The target was a protein from Balnearium lithotrophicum containing a contractile injection system tube protein N-terminal domain.

Target sequence, possibly a single domain: MLIDLTTKEYLSFEIEGRMLQPSDLIERKSANYNDVEVIGNSAPVPVFSASSLRSISFSLTFYGRGDEVEKKINFLKSLTYPAKSGNVLTTPPDVKLIWGNTFNCTGNVRDVEVQYGDVWDIRRGLPRYATVSIEFAVHEDRISAYDVRK

Starting minibinder, 91 residues: SYIRMAERIYKIFDREAKRIFFREMRKARGSQKERMRVLKLYLNTLNELDNVYEDKKEKIEKGMPGEELLIKELFIYLYQILQKFIHLLHQ

Backbone model:
Amino acid sequence: MLIDLTTKEYLSFEIEGRMLQPSDLIERKSANYNDVEVIGNSAPVPVFSASSLRSISFSLTFYGRGDEVEKKINFLKSLTYPAKSGNVLTTPPDVKLIWGNTFNCTGNVRDVEVQYGDVWDIRRGLPRYATVSIEFAVHEDRISAYDVRK
Amino acid sequence: SYIRMAERIYKIFDREAKRIFFREMRKARGSQKERMRVLKLYLNTLNELDNVYEDKKEKIEKGMPGEELLIKELFIYLYQILQKFIHLLHQ
């Protein structure tokens, strides 16, 4: 499930509904070092700067009738657009990602890629299915190696 | 009315296509390639059912003669589309 925490609108992951099981699930975390050249040393000294943001990437495939697919695409795309607070545009909304017991985290959608399917409702000019690839950056604060190992 | 009869016939075939689709999707559990194949066959079948239904419905609404024949053709064409779907699933 993806929840826009500004509007409280959501998209549910349904296995037997109008959505196929999410696929191509990739989780990534990196440690960043700056290599510092020191006069007299035969090699640079690696200096830790920060861990990268933890990212979660996956694809969602949905199908339907009328504008059902288009509406879901538009919801997901909207998560990369500035949120509106009164008359002011802010950063894109914070998003809650809930996926069984594996993910229950808050973050931002960093990338949305839409691959329109090859089956169309010709009378309406609307897609019958599409696959959307999502990159989600997790908000983490002061997480240690001990916390990960628990 | 013939419009209402056409709608009833369409709903029978739509419902049966959906039943077959969900059955085959459950059998394809564990293979994303097979689930995509079944999905595409189903969505193409829906397009064919809808095209025949809307075509026959428009002719009946315009008051074209031979409404009984239009209903018979509707049933035959939707049945053939459904049988094609079943056949393609089992390839």

The site comprised target Y63 and Y129, on strands, and nearby loops carrying D118, V119 and several arginines. Binder helices 1 and 2 faced it. No binding measurements entered this work; every structure and outcome was predicted. Below, residues belong to the binder unless labelled as the target's.

Step 1 made two swaps in helix 2, Q32M and K40M. Q32 had grazed target L20 and S23, while K40 had formed a salt bridge with target D118 and lain against target Y129. The pair made predicted binding much weaker, and no reliable complex emerged. Losing the salt bridge was a plausible cause, though neither swap was isolated. The starting sequence remained the working design.

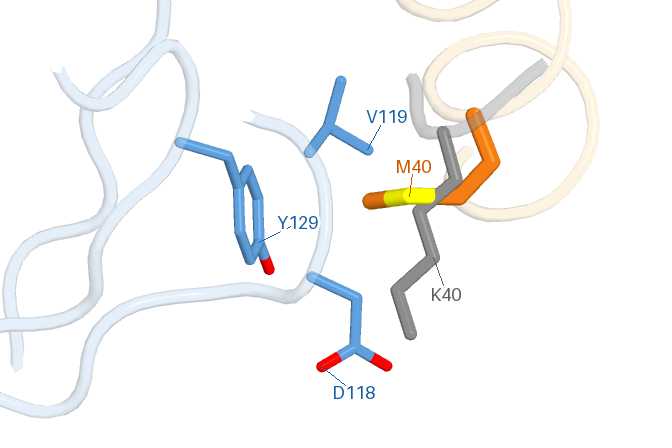
K40M near target D118, V119 and Y129, with the old side chain gray, the new one orange and target residues blue. Dashes in these pictures mark polar contacts in a single prediction; the description keeps to bonds found in a majority of the models.

Step 2 was D50E, in helix 2, where the aspartate had paired with target R128. Placed in the working design, it shifted predicted binding favorably and was kept. E50 bridged to both target R124 and R128. Its extra methylene probably supplied useful reach, outweighing the nearby negative charge of target D121.

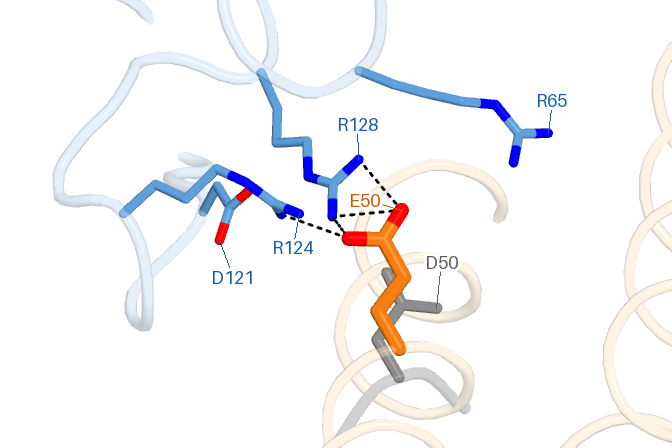
D50E among target R65, D121, R124 and R128.

Step 3 combined L39E, N44H and E58D along helix 2. L39 had rested on target Y63 and N44 on target V119, while E58 by now only skimmed target R123. The set appeared to impair modelled binding severely and was dropped. No trustworthy pose remained to inspect, but putting a carboxylate against an aromatic ring may have contributed.

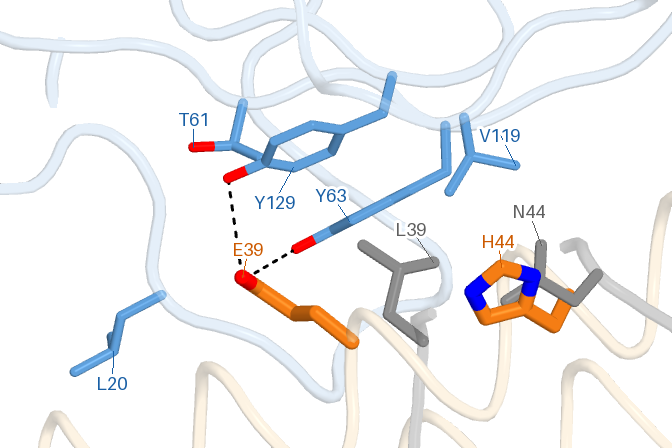
L39E and N44H near target Y63, V119 and Y129.

Step 4 altered the binder by K18E, N44K and E54D. K18, in helix 1, had sat near the similarly charged target R18; N44 had touched target V119, and E54 target R123. The predicted grip tightened, and all three were carried forward. E18 only brushed target R18, and K44 stayed on target V119. D54 and the unchanged D55 formed salt bridges with target R123, which also gained a backbone hydrogen bond with N51. Reduced repulsion or better charge pairing could have explained the gain.

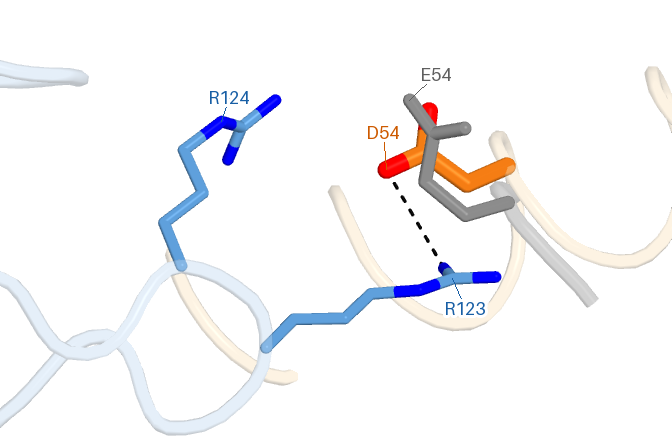
E54D beside target R123 and R124.

Step 5 introduced D14A, L43A and N51D. D14, in helix 1, had paired with target R65; L43, midway along helix 2, had nestled among target Y63, V119, R128 and Y129; N51 had its backbone bond with target R123. The predicted consequence for complex formation was a large loss, so none was kept. A14 let go of the target, A43 no longer reached target Y63, and D51 hardly met target R123. Neighboring contacts rearranged too. Lost charge pairing and an underfilled hydrophobic patch were both possible causes.

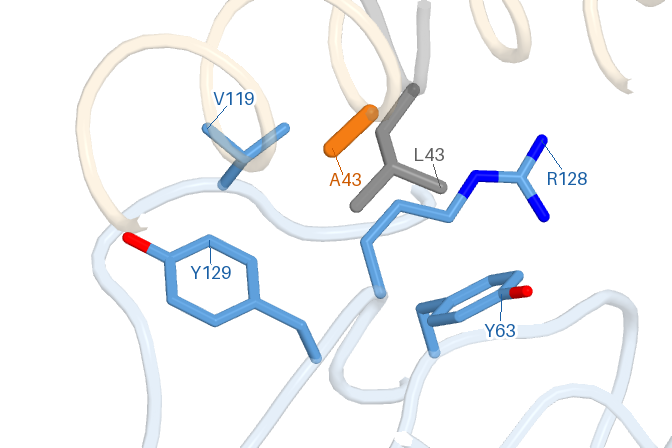
L43A among target Y63, V119, R128 and Y129.

Step 6 was K44R, where the lysine had leaned on target V119. It made predicted binding no different to speak of, and K44 stayed. R44 retained that contact and added a salt bridge to target D118, so the contacts did not explain the flat result.

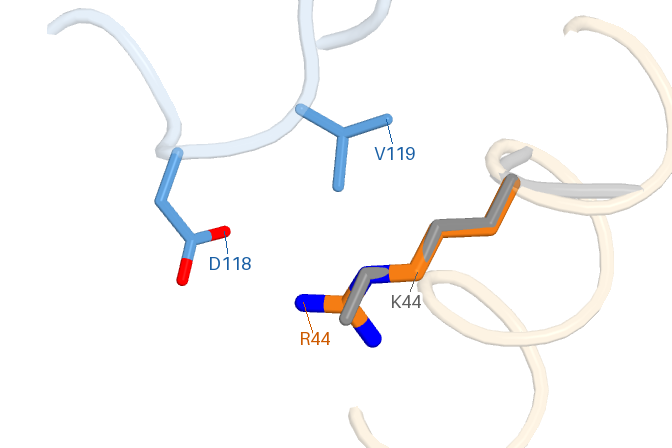
K44R beside target D118 and V119.

Step 7 was L46A, shortening a helix 2 leucine that had lain against target R65. In the working design it shifted computed binding unfavorably and was discarded. A46 merely grazed target R128, and the links from Y42, E50 and N51 to target R65, R128 and R123, respectively, disappeared. The leucine's bulk probably helped seat the helix for those polar contacts.

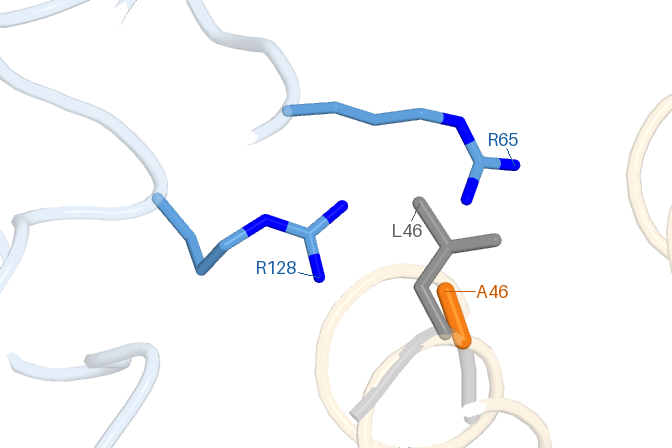
L46A near target R65 and R128.

Step 8, D54E, restored glutamate where aspartate had paired with target R123. It appeared to have essentially no effect on predicted binding, and D54 was retained. E54 lay against the arginine without a salt bridge, suggesting that this bridge alone had not driven the gain in step 4.

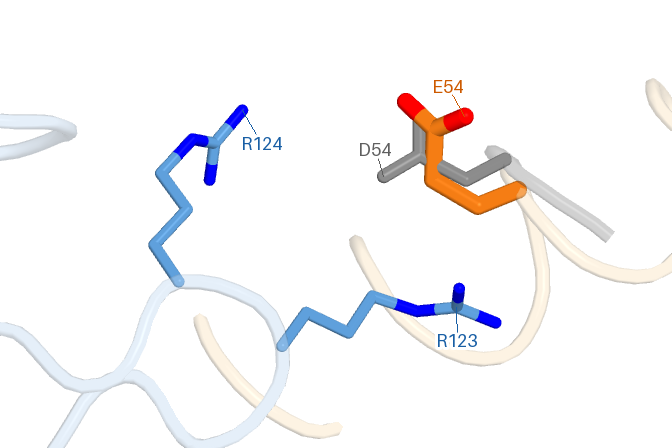
D54E beside target R123 and R124.

Step 9 changed the binder by D14Y, Y42E and N51W. Target R65 had held a salt bridge with D14 and a hydrogen bond with Y42 of helix 2; N51 had its backbone bond with target R123. The modelled grip loosened, and the set was dropped. Y14 lay on target R65 and hydrogen-bonded to it, while W51 covered target D121, I122 and R123, bonding to the aspartate. However, E42 made no lasting contact and L46 left target R65. Disruption around that arginine may have outweighed the added packing.

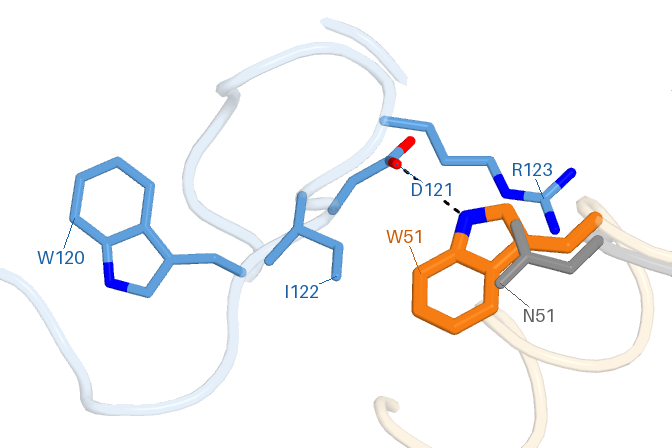
N51W alongside target W120, D121, I122 and R123.

Step 10, K44N, returned to asparagine where lysine had touched target V119. The predicted consequence for complex formation was negligible, and K44 remained. N44 touched the same valine. With asparagine, lysine and arginine faring alike, positive charge seemed unnecessary here.

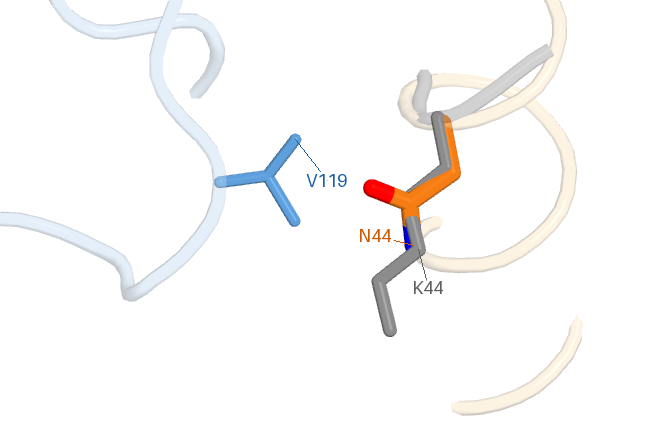
K44N beside target V119.

Step 11 paired N47Y with N51K in helix 2. N47 had hydrogen-bonded to target R128 and the backbone of target W120, and N51 had its backbone bond with target R123. The swaps made predicted binding far weaker and were rejected. The binder could not be placed with confidence. A bulky tyrosine may have been unable to replace the compact amide, and lysine may have been repelled by the arginine-rich loop.

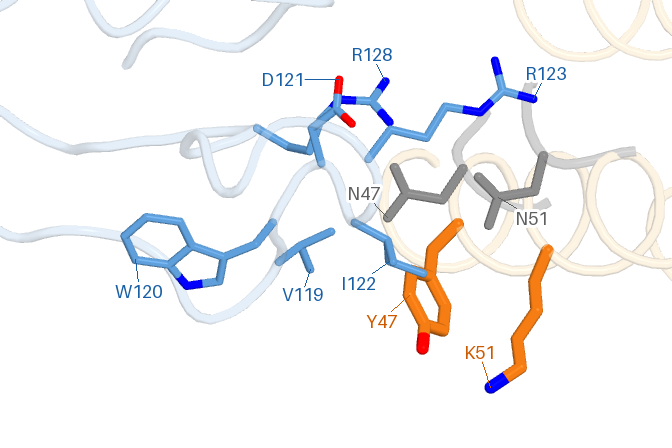
N47Y and N51K near target W120, D121, R123 and R128.

Step 12 made Q32R and R35Q, early in helix 2. Q32 now had no persistent partner, and R35 had only brushed target L20. Placed in the working design, the pair shifted predicted binding favorably, and both were adopted. R32 lay along target L20 and hydrogen-bonded to the backbone of target Q21, while Q35 made no stable contact. The long arginine plausibly anchored this end of the helix, though its effect was not separated from that of R35Q.

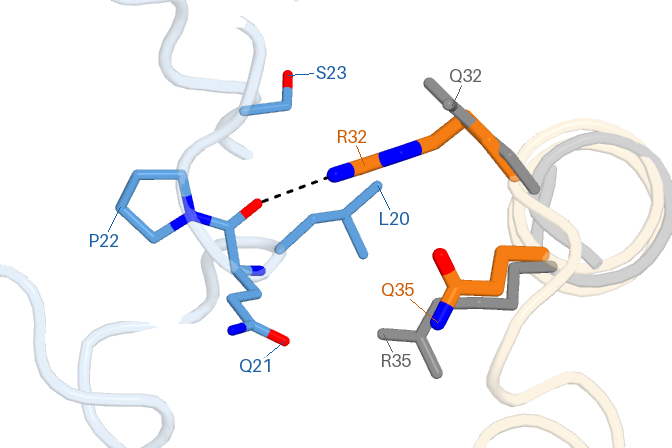
Q32R and R35Q near target L20, Q21, P22 and S23.

Step 13 combined R32M and N47T. R32 had engaged target L20 and Q21, and N47 target W120 and R128. The pair appeared to impair computed binding greatly and was dropped. M32 only skimmed target L20 and S23; T47 still bonded to target R128 but no longer to target W120. Y42 also lost its bond with target R65, and E50 its bridge with target R124. The missing hydrogen bonds to the target backbone were a likely cost.

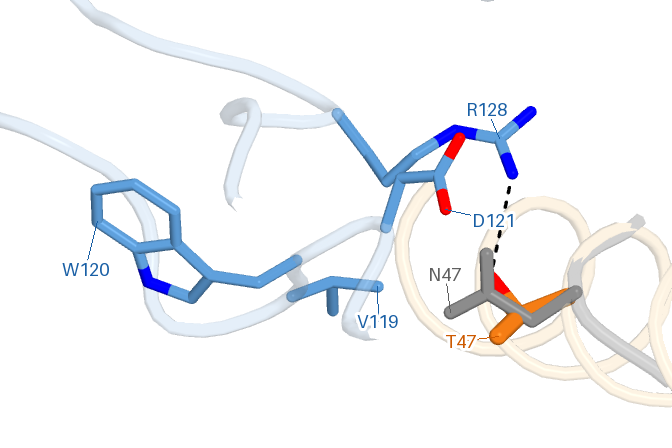
N47T among target V119, W120, D121 and R128.

Step 14 altered the binder by L43E and N51I. L43 had sat among target Y63, V119, R128 and Y129, while N51 now scarcely reached target R123. The predicted grip loosened sharply, and neither swap was kept. No dependable pose resulted. Burying a charge in the leucine's largely nonpolar surroundings seemed the likelier problem, although N51I could not be excluded.

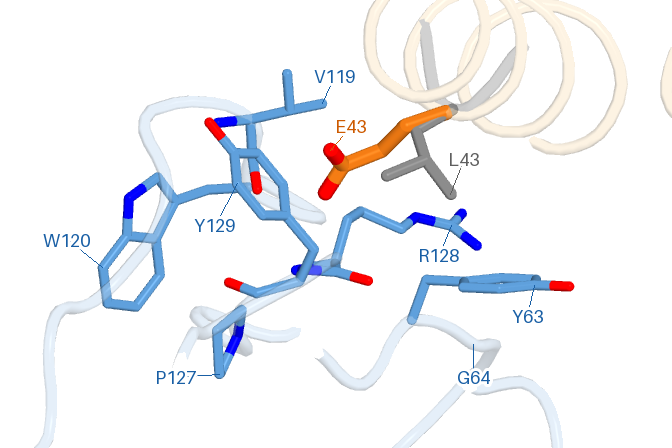
L43E overlaid on the earlier design's pose, among target Y63, V119, R128 and Y129.

Step 15 joined L43M with E50R. L43 had occupied the same patch, and E50 had paired with target R124 and R128. The computed consequence for complex formation was a large loss, and the pair was discarded. M43 preserved the leucine's partners, whereas R50 brought positive charge beside target R124, and D54 lost its bridge with target R123. The contacts pointed toward charge repulsion, without clearing methionine.

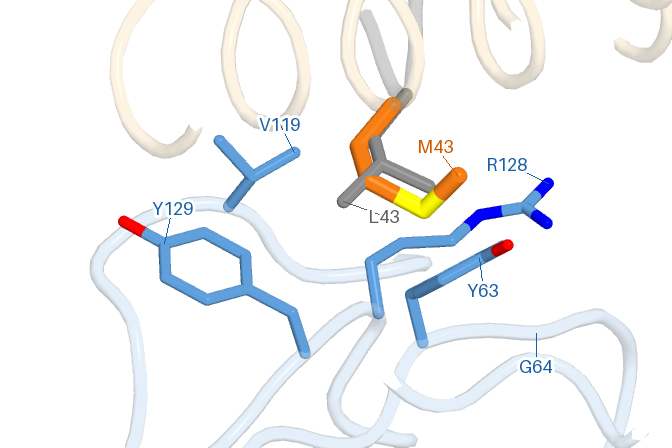
L43M among target Y63, V119, R128 and Y129.

Step 16 was L43P alone, replacing the leucine that had contacted target Y63, V119, R128 and Y129. It made predicted binding much weaker, and L43 stayed. No convincing complex was modelled. Proline lacks leucine's reach and a backbone amide hydrogen, so it probably disturbed both the packing and the helix.

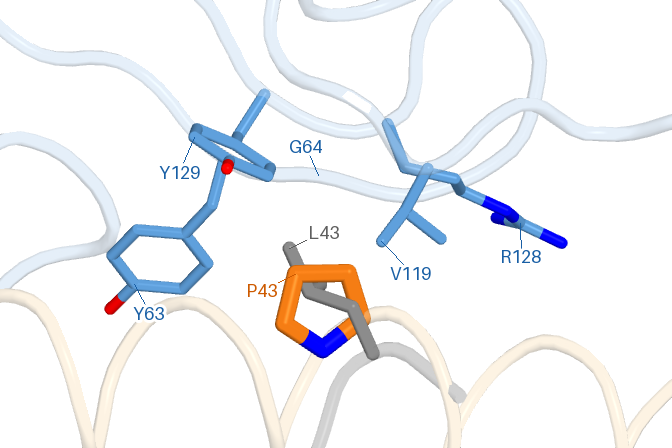
L43P near target Y63, G64, V119, R128 and Y129.

Step 17 introduced F22Y, L43Y and N47H. F22, in helix 1, had lightly touched target I15 and Y63; L43 had filled its usual patch, and N47 had bonded to target W120 and R128. In the working design these swaps shifted predicted binding very unfavorably and were rejected. The pose was too uncertain to interpret, but rings at positions 43 and 47, a helical turn apart, may have crowded the interface.

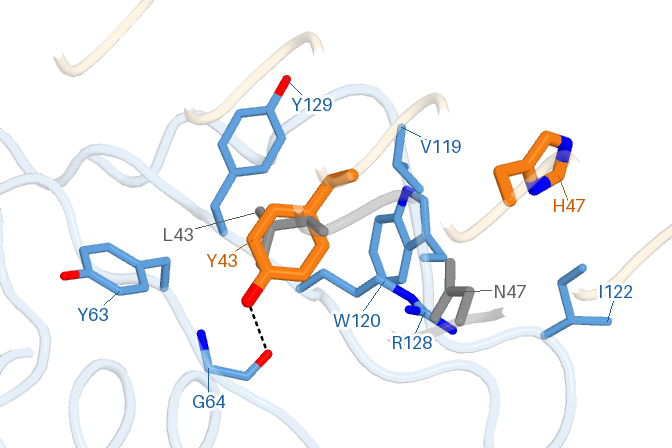
L43Y and N47H among target Y63, V119, W120, R128 and Y129.

Step 18 made the charge-preserving swaps D14E, R32K and D55E. D14 had paired with target R65 and D55 with target R123, while R32 had engaged target L20 and Q21. The set appeared to impair modelled binding and was dropped. E14 kept its salt bridge, K32 moved to a hydrogen bond with target S23 and a salt bridge with target D24, and E55 had no lasting partner. Side-chain length and shape seemed to matter alongside charge.

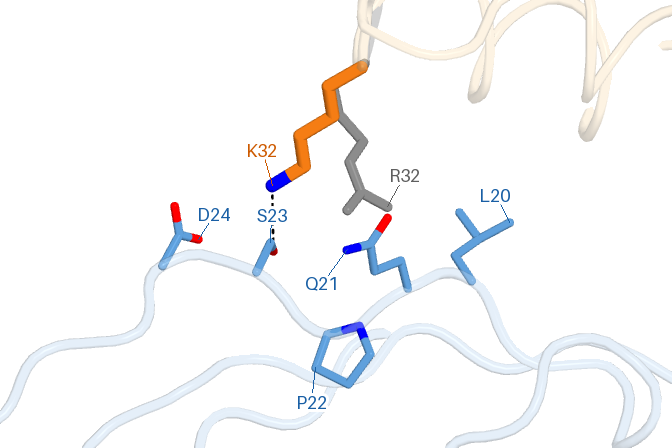
R32K near target L20, Q21, S23 and D24.

The best design overall was the one from step 12, carrying K18E, Q32R, R35Q, N44K, D50E and E54D. It was predicted to bind far better than the start, with a confidently modelled interface.

Final sequence: SYIRMAERIYKIFDREAERIFFREMRKARGSRKEQMRVLKLYLKTLNELENVYDDKKEKIEKGMPGEELLIKELFIYLYQILQKFIHLLHQ

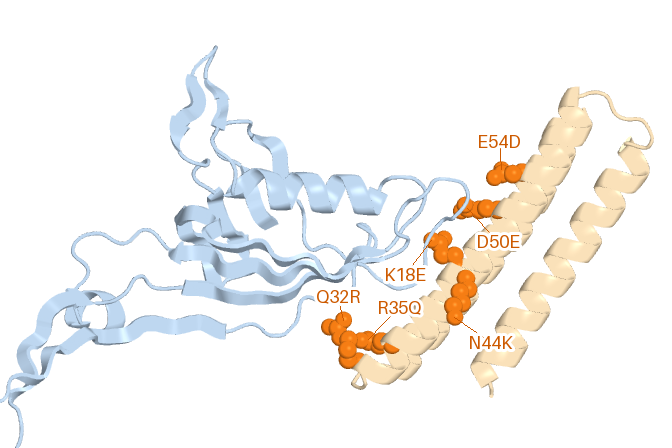
The whole final complex, with the target pale blue, the binder pale orange and side chains that differ from the start as orange spheres.

The predictions favored an unbroken helix 2 with a hydrophobic center: L43 among target Y63, V119, R128 and Y129, with M36, L39 and helix 1's F21 covering the target tyrosines. Beside it they favored a compact amide at 47, bonding to target W120 and R128, and leucine over alanine at 46. K40 paired with target D118, and R32, adopted together with Q35, reached target L20 and Q21.

Toward the target's arginines, the predictions favored acidic side chains, most clearly glutamate over aspartate at 50. D14 and the hydrogen-bonding Y42 met target R65, while D54 and D55 met target R123. Position 54 accepted either acid, and position 44 accepted asparagine, lysine or arginine.

The clearest things to avoid were proline at 43 and alanine at 46. On evidence from combined swaps only, the predictions also disfavored the other replacements tried at 43 and 47, acids at 39 or 42, removing the charge at 40, and positive charge at 50 or 51.